# Designing a minibinder for a DUF4939 domain-containing protein

The target is a DUF4939 domain-containing protein from Austropuccinia psidii MF-1, possibly just one domain of it.

Target sequence: MGQLAQAVSSRDNSRAPECKNPSMKAPDSFDGTQAHKLRGFIQSCQLIFYNNPETFFSDRKKVLYSTSFLTGRSEKWIEPYLSNISNEDLSYPLNNWKLFETQSFTLFVNPNEVRKAG

Starting binder sequence: SSSERSARALARIIREYLKLLREALARGRKASPTPEAQDALRRRARREGGRRGRRLERALAKLFREVERAQ

A model of the two together, with the target as the first chain:
Amino acid sequence: MGQLAQAVSSRDNSRAPECKNPSMKAPDSFDGTQAHKLRGFIQSCQLIFYNNPETFFSDRKKVLYSTSFLTGRSEKWIEPYLSNISNEDLSYPLNNWKLFETQSFTLFVNPNEVRKAG
Amino acid sequence: SSSERSARALARIIREYLKLLREALARGRKASPTPEAQDALRRRARREGGRRGRRLERALAKLFREVERAQ
């Protein structure tokens, strides 16, 4: 039992962090099949925005970040919008956090209140 | 359909970019996708062709610049 493995360490700081203490737990992905998880997903995203205000100063960045965690049914919903990512109109869901949030609740929690946002 | 397939391809390109952005944001470092990754994404957008492809290529270039400036 006397093996002493010499740790190679050129002081190269690849101990770049596992973020053993991440201030930014990433949201779990949201697949649109479990309505009760939507609020938690939205809240996880908002916590990240709150902790990084200099990065998330625009609704567009907030929405784009959140869409990267969408899968399944929610991914199918957002795909047409992502394919027109160049649209910068404030009434477009990728550019408006409140609209994104409202539409997601309408589609995955309260389906009788469908908003037609183009 | 061919239109849906194209939209899916564009969305996958954007998701790849957003994954790189998430990693940079999580670490508090400059978001700096490699030039090769940027070129690959822009080339894929151009391959889709037409109005959508050109718009996506411009949007990606703008997003890369905005991220680099913010960091």
């Amino acid at each position: 039992m006397g093996q002493l493995a010499q740790a190679v360490s050129s002081r190269d700081n690849s101990r770049a962090p596992e973020c053993k203490n991440p201030s930014m737990k990433a949201p779990d992905s949201f697949d649109g099949t479990q309505a009760h998880k939507l609020r938690g997903f939205i809240q996880s995203c908002q916590l990240i925005f709150y902790n990084n205000p200099e990065t998330f100063f625009s609704d567009r960045k907030k929405v784009l970040y959140s869409t990267s965690f969408l899968t399944g049914r929610s991914e199918k919903w957002i795909e047409p919008y992502l394919s027109n990512i160049s649209n910068e109109d404030l009434s477009y869901p990728l550019n408006n956090w409140k609209l994104f949030e409202t539409q997601s609740f309408t589609l995955f929690v309260n389906p009788n209140e469908v908003r037609k946002a183009g | 359909s061919s239109s849906e397939r194209s939209a899916r391809a564009l969305a996958r390109i954007i998701r790849e970019y957003l994954k790189l952005l998430r990693e940079a944001l999580a670490r508090g470092r400059k978001a700096s996708p490699t030039p090769e990754a940027q070129d690959a994404l822009r080339r894929r957008a151009r391959r889709e062709g037409g109005r959508r492809g050109r718009r996506l290529e411009r949007a990606l270039a703008k997003l890369f610049r905005e991220v680099e400036r913010a960091q």

All structures here are predicted, and every binding outcome is inferred from them rather than measured.

## Helix 1 and the binder's C-terminal end

What does L18S/Q71L do to the starting binder? Neither L18 in helix 1 nor terminal Q71 has known contacts, since this first baseline has no reliable pose. Predicted binding is essentially unchanged. The mutant also fails to dock convincingly and is set aside.

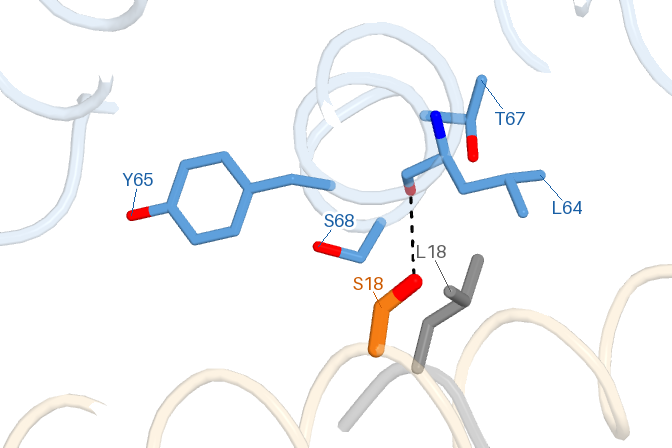
Binder L18S near target L64, Y65, T67 and S68, with the old side chain gray, the new one orange and target residues blue. Dashes in these pictures mark polar contacts in a single prediction; some don't hold up in repeat predictions, and the text doesn't count them.

How about L25V/V67M, in helices 1 and 3 of the same undocked binder? The pair is predicted to boost binding greatly and becomes the baseline. A credible pose appears, with V25 against target F56 and Y65, and M67 grazing target K61. Compact valine may suit that aromatic patch, though either mutation could be responsible.

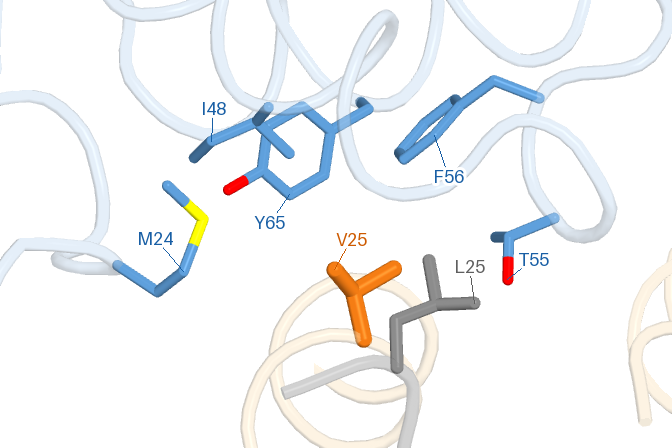
Binder L25V among target I48, T55, F56 and Y65.

What happens with I14L/A70N? Binder I14 rests on target L82 and I85, and A70, in the tail, on target T55. The modelled interaction gets much weaker. Both new residues keep those partners, but binder A59 and L63 lose target S86 and I85. The contacts leave the cause unclear.

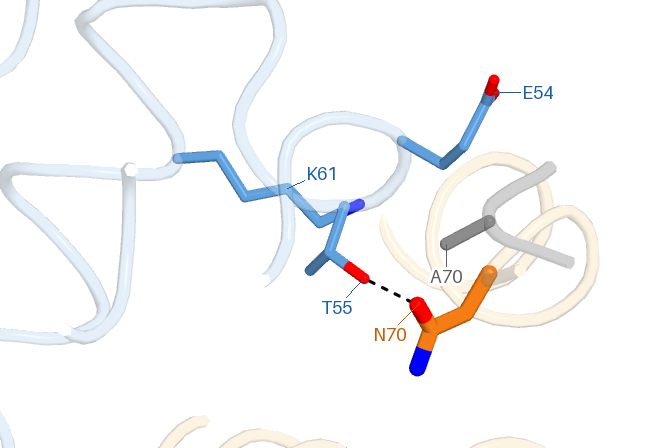
Binder A70N beside target E54, T55 and K61.

Where does L18K/L63M lead? Binder L18 lies against target L64, S68 and L82, while L63 meets target I85. This mutant is predicted to bind far worse, with no dependable pose. A charge between two target leucines is probably costly, although L63M may contribute.

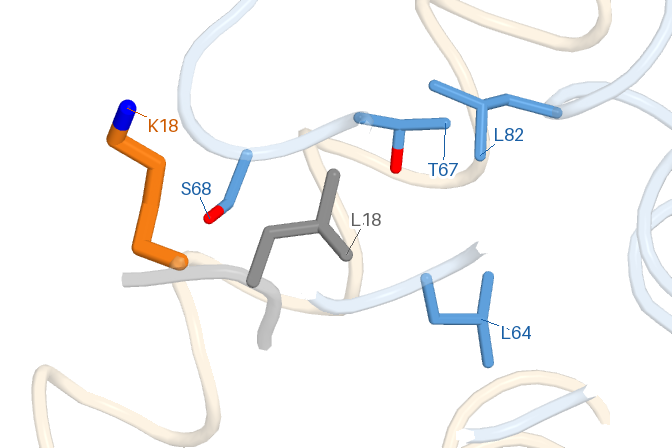
Binder L18K, overlaid on the earlier pose, with target L64, T67, S68 and L82.

What follows from V25F/M67R? Binder V25 sits on target F56 and Y65, and M67 only brushes target K61. Predicted binding falls sharply. F25 additionally reaches target I48, N52 and T55, but R67 finds no stable partner, the pose moves, and binder L18 leaves target S68 and L82. The ring may displace the helix, or arginine may be repelled by target K61.

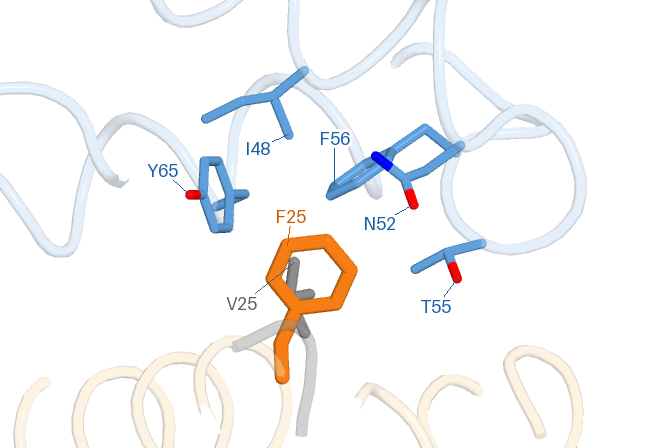
Binder V25F among target I48, N52, T55, F56 and Y65.

## Around target L64, S68 and L82

How does I14E/R22M fare? Binder I14 covers target L82 and I85, and R22 lies along target S68 and F69. The pair is predicted to diminish binding severely. No trustworthy pose remains, plausibly because glutamate is poorly suited to a greasy patch, though losing the arginine may also matter.

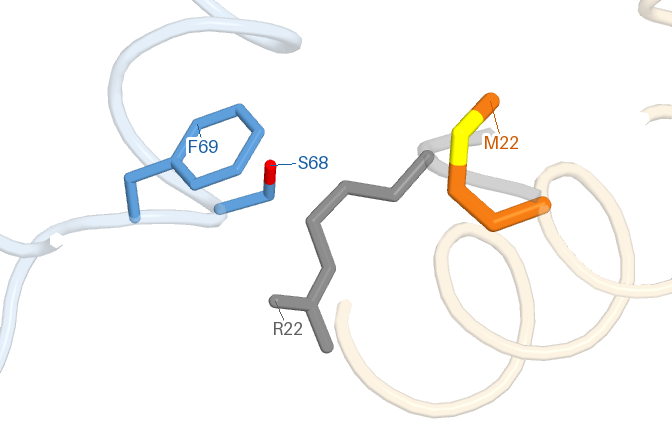
Binder R22M, overlaid on the earlier pose, beside target S68 and F69.

What comes of L18F/L56I? Binder L18 touches target L64, S68 and L82, whereas L56 hardly reaches target I85. The modelled interaction becomes far weaker. F18 meets target L64 and Y65, I56 has no lasting contact, and the shifted pose pulls binder L21 off those same L64 and Y65 side chains. The bulkier ring may be crowding out its neighbor.

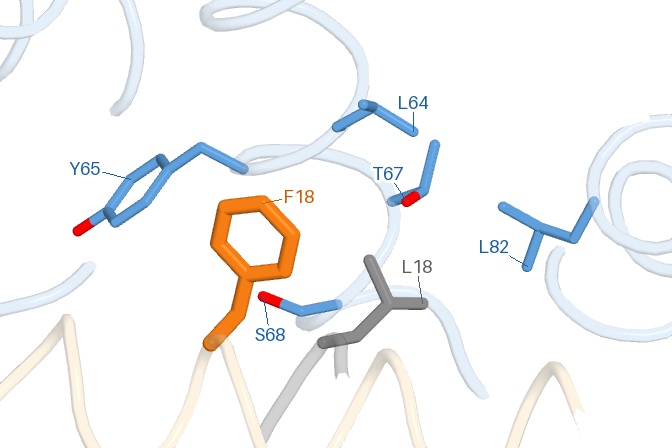
Binder L18F with target L64, Y65, T67, S68 and L82.

What is the effect of I14H/R55E? Binder I14 leans on target L82 and I85, and R55 skims target S86. The mutant is predicted to bind much worse and cannot be placed reliably. Polar histidine may mismatch the hydrophobic surface, but the charge reversal at binder position 55 could share the blame.

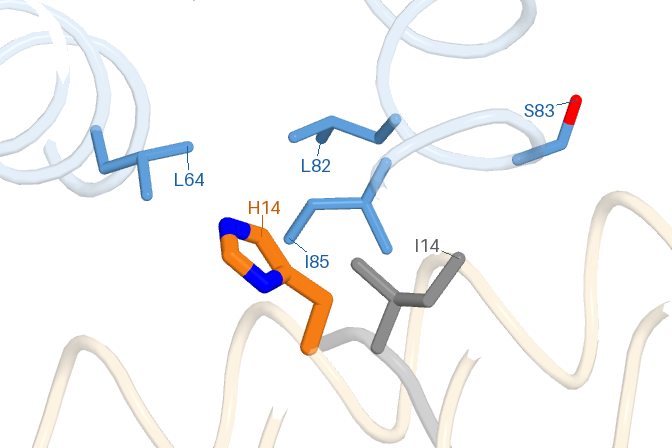
Binder I14H near target L64, L82, S83 and I85.

## The target's loops and neighboring helices

What does R69M/A70W do in the tail? Binder R69 has no consistent partner, while A70 touches target T55. The modelled interaction gets weaker. M69 remains unengaged, W70 lies on target E54 and F57, and binder L18 loses target L82. The large ring may gain its contacts at the expense of packing elsewhere.

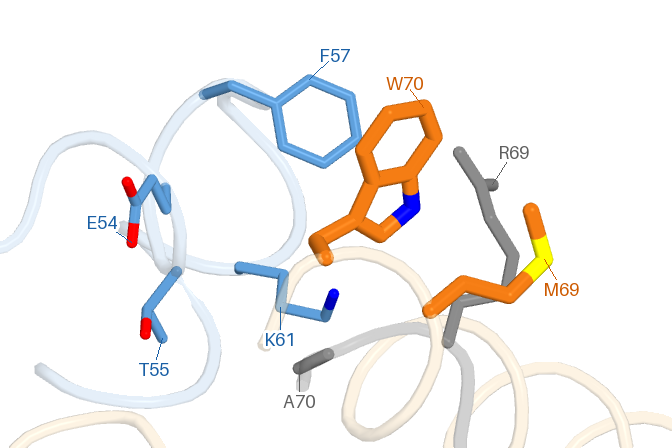
Binder R69M/A70W near target E54, T55, F57 and K61.

How does helix 3 respond to K62F/E66D? Binder K62 forms a salt bridge with target E88, and E66 is only just in reach of target K61. Predicted binding drops steeply, and the pose becomes uncertain. Phenylalanine cannot preserve the charge pair, a likely cause, though the shorter aspartate is not tested alone.

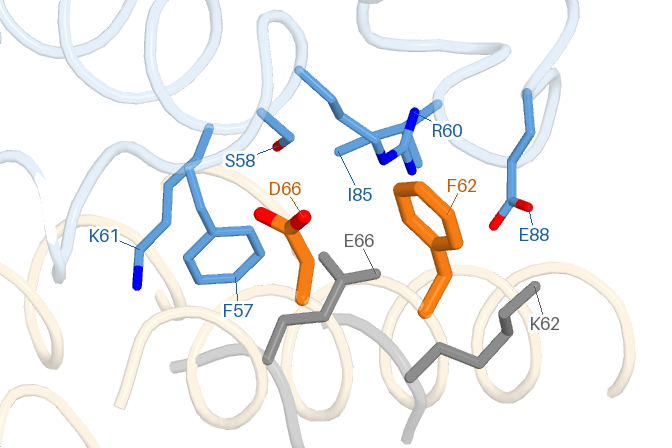
Binder K62F/E66D, overlaid on the earlier pose, near target R60, K61, I85 and E88.

And I14F/L18Q? Binder I14 contacts target L82 and I85, and L18 contacts target L64, S68 and L82. This mutant is predicted to bind worse. F14 adds target L64, while Q18 touches target S68 and hydrogen-bonds to target T67 and the L64 backbone. However, the pose shifts and binder L63 leaves target I85, so the new bonds apparently do not repay the disturbed packing.

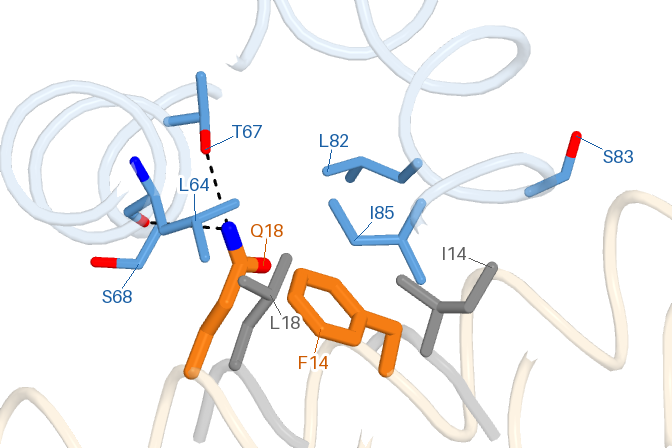
Binder I14F/L18Q with target L64, T67, S68, L82 and I85.

What about K62I alone, at the lysine that pairs with target E88? It is predicted to diminish binding greatly. I62 settles on target S86, the binder moves, and its I14, L18 and L21 each lose a hydrophobic partner. Since both uncharged replacements accompany large predicted losses, the salt bridge probably helps hold the binder in register.

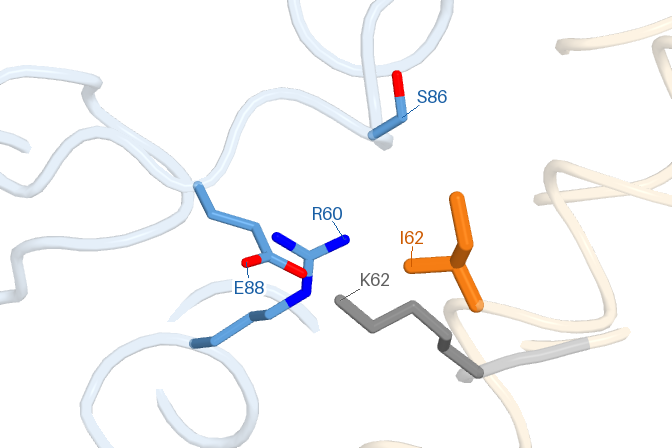
Binder K62I beside target R60, S86 and E88.

What results from Y17K/A59P? Binder Y17 lightly touches target L64, and A59 sits against target S86. The modelled interaction gets far weaker, leaving no convincing pose. Proline lacks the backbone hydrogen-bond donor a helix needs and may distort helix 3, although the new lysine could also hurt.

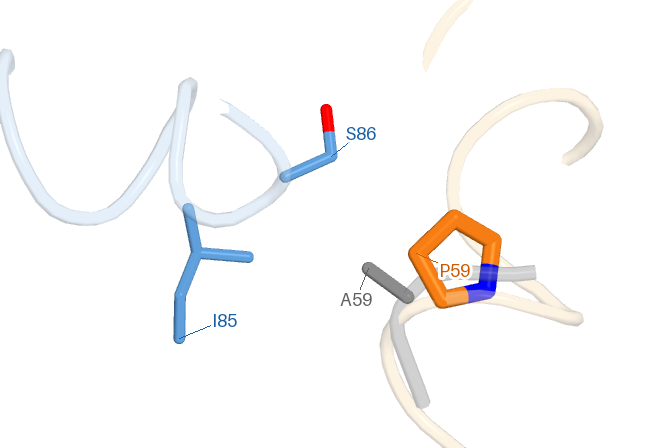
Binder A59P next to target I85 and S86.

## Along the binding face of helix 1

How does I14V, which removes one carbon from the side chain on target L82 and I85, turn out? It is predicted to boost binding and joins the baseline. V14 keeps both partners, while binder L10 and A11 now reach target S83 and E79. A smaller hydrophobic residue probably lets the helix sit closer, consistent with the poorer predictions for all the larger or polar replacements, though those came with second mutations.

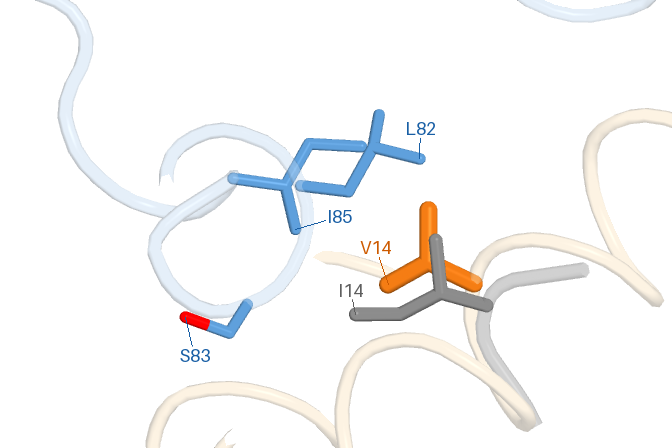
Binder I14V against target L82, S83 and I85.

What changes with L21F/A70V? Binder L21 touches target K61, L64 and Y65, and A70 touches target T55. The modelled interaction gets stronger, so both mutations are carried forward. F21 meets target F56 and Y65, V70 meets target E54, and binder E66 gains a salt bridge to target R60, although binder L18 loses target S68 and L82. Aromatic packing is a plausible benefit, but neither mutation is isolated.

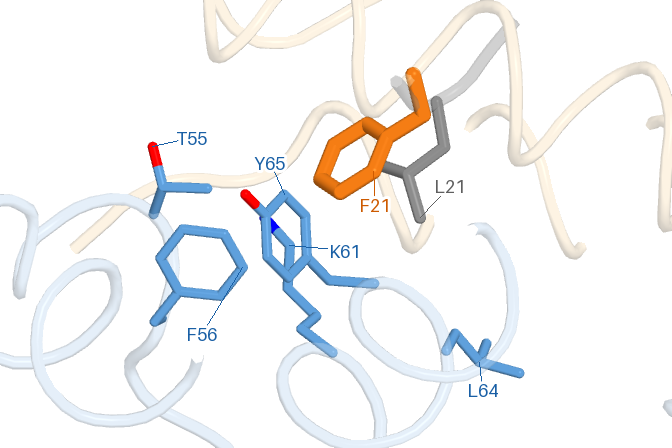
Binder L21F among target F56, K61, L64 and Y65.

What does K19R do, where the lysine only grazes target S68? Predicted binding stays about level, and the baseline stands. R19 makes the same marginal contact, as might be expected for a charge-preserving swap at the rim.

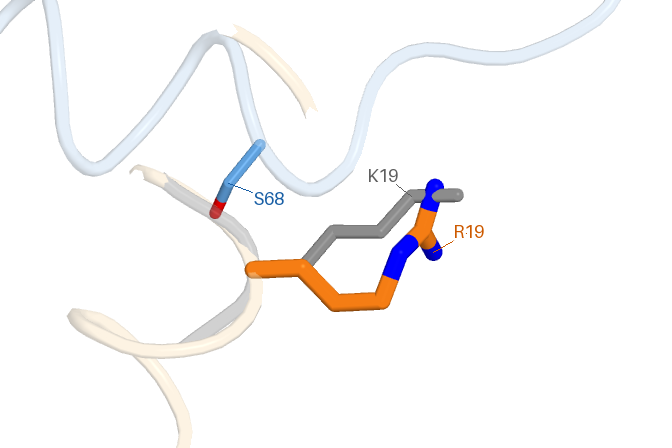
Binder K19R near target S68.

How does R15L compare, given that binder R15 now packs against target E75 and forms a salt bridge with it? The mutant is predicted to bind about as well and is not adopted. L15 touches target T67, E75 and L82, and binder R12 gains a salt bridge to target E79. These contacts may offset the lost charge pair.

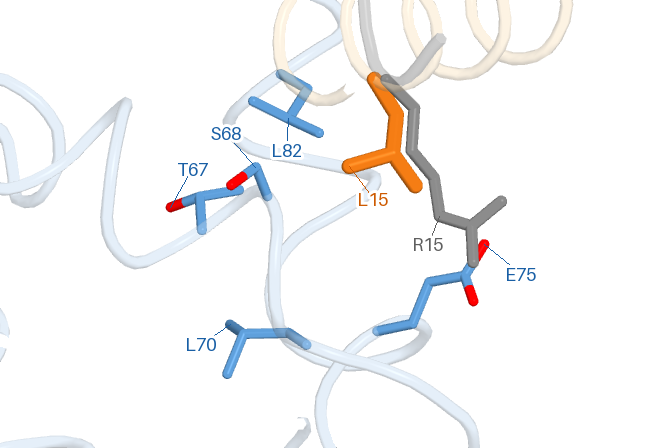
Binder R15L with target T67, E75 and L82.

## What this target wants from a binder

The best design carries I14V/L21F/L25V/V67M/A70V. It has a confidently modelled interface and is predicted to bind far better than the start.

Final binder sequence: SSSERSARALARIVREYLKLFREAVARGRKASPTPEAQDALRRRARREGGRRGRRLERALAKLFREMERVQ

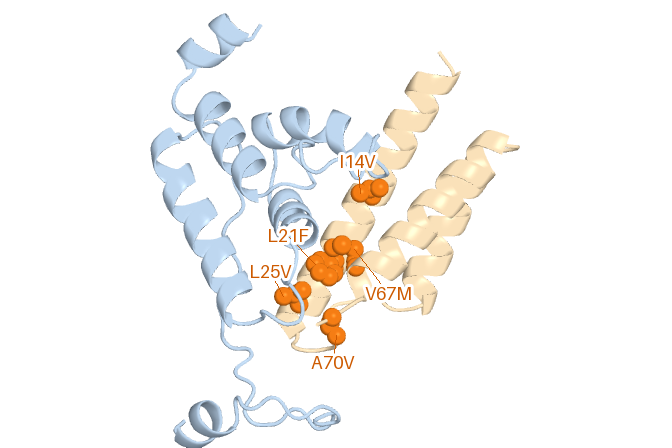
The final complex, with the target pale blue, the binder pale orange and side chains that differ from the start as orange spheres.

The predictions favor a hydrophobic stripe along binder helix 1: small V14 on target L82 and I85, L18 on target L64, and aromatic F21 with compact V25 on target F56 and Y65. Alongside, binder R22 lies on target Y65 and F69 and hydrogen-bonds to the S68 backbone.

In helix 3, they favor positive K62 opposite target E88, negative E66 opposite target R60, L63 on target I85, and M67 on target K61 and L64. The tail, including V70, rests on target E54 and F57. Binder positions 15 and 19 appear more tolerant.

The predictions argue against removing the charge at binder position 62. Less certainly, since these mutations came in pairs, they disfavor polar or bulky residues at 14 and 18, large rings at 25 and 70, and proline within helix 3. Extra contacts at one position are a poor guide when they unseat the rest of the interface.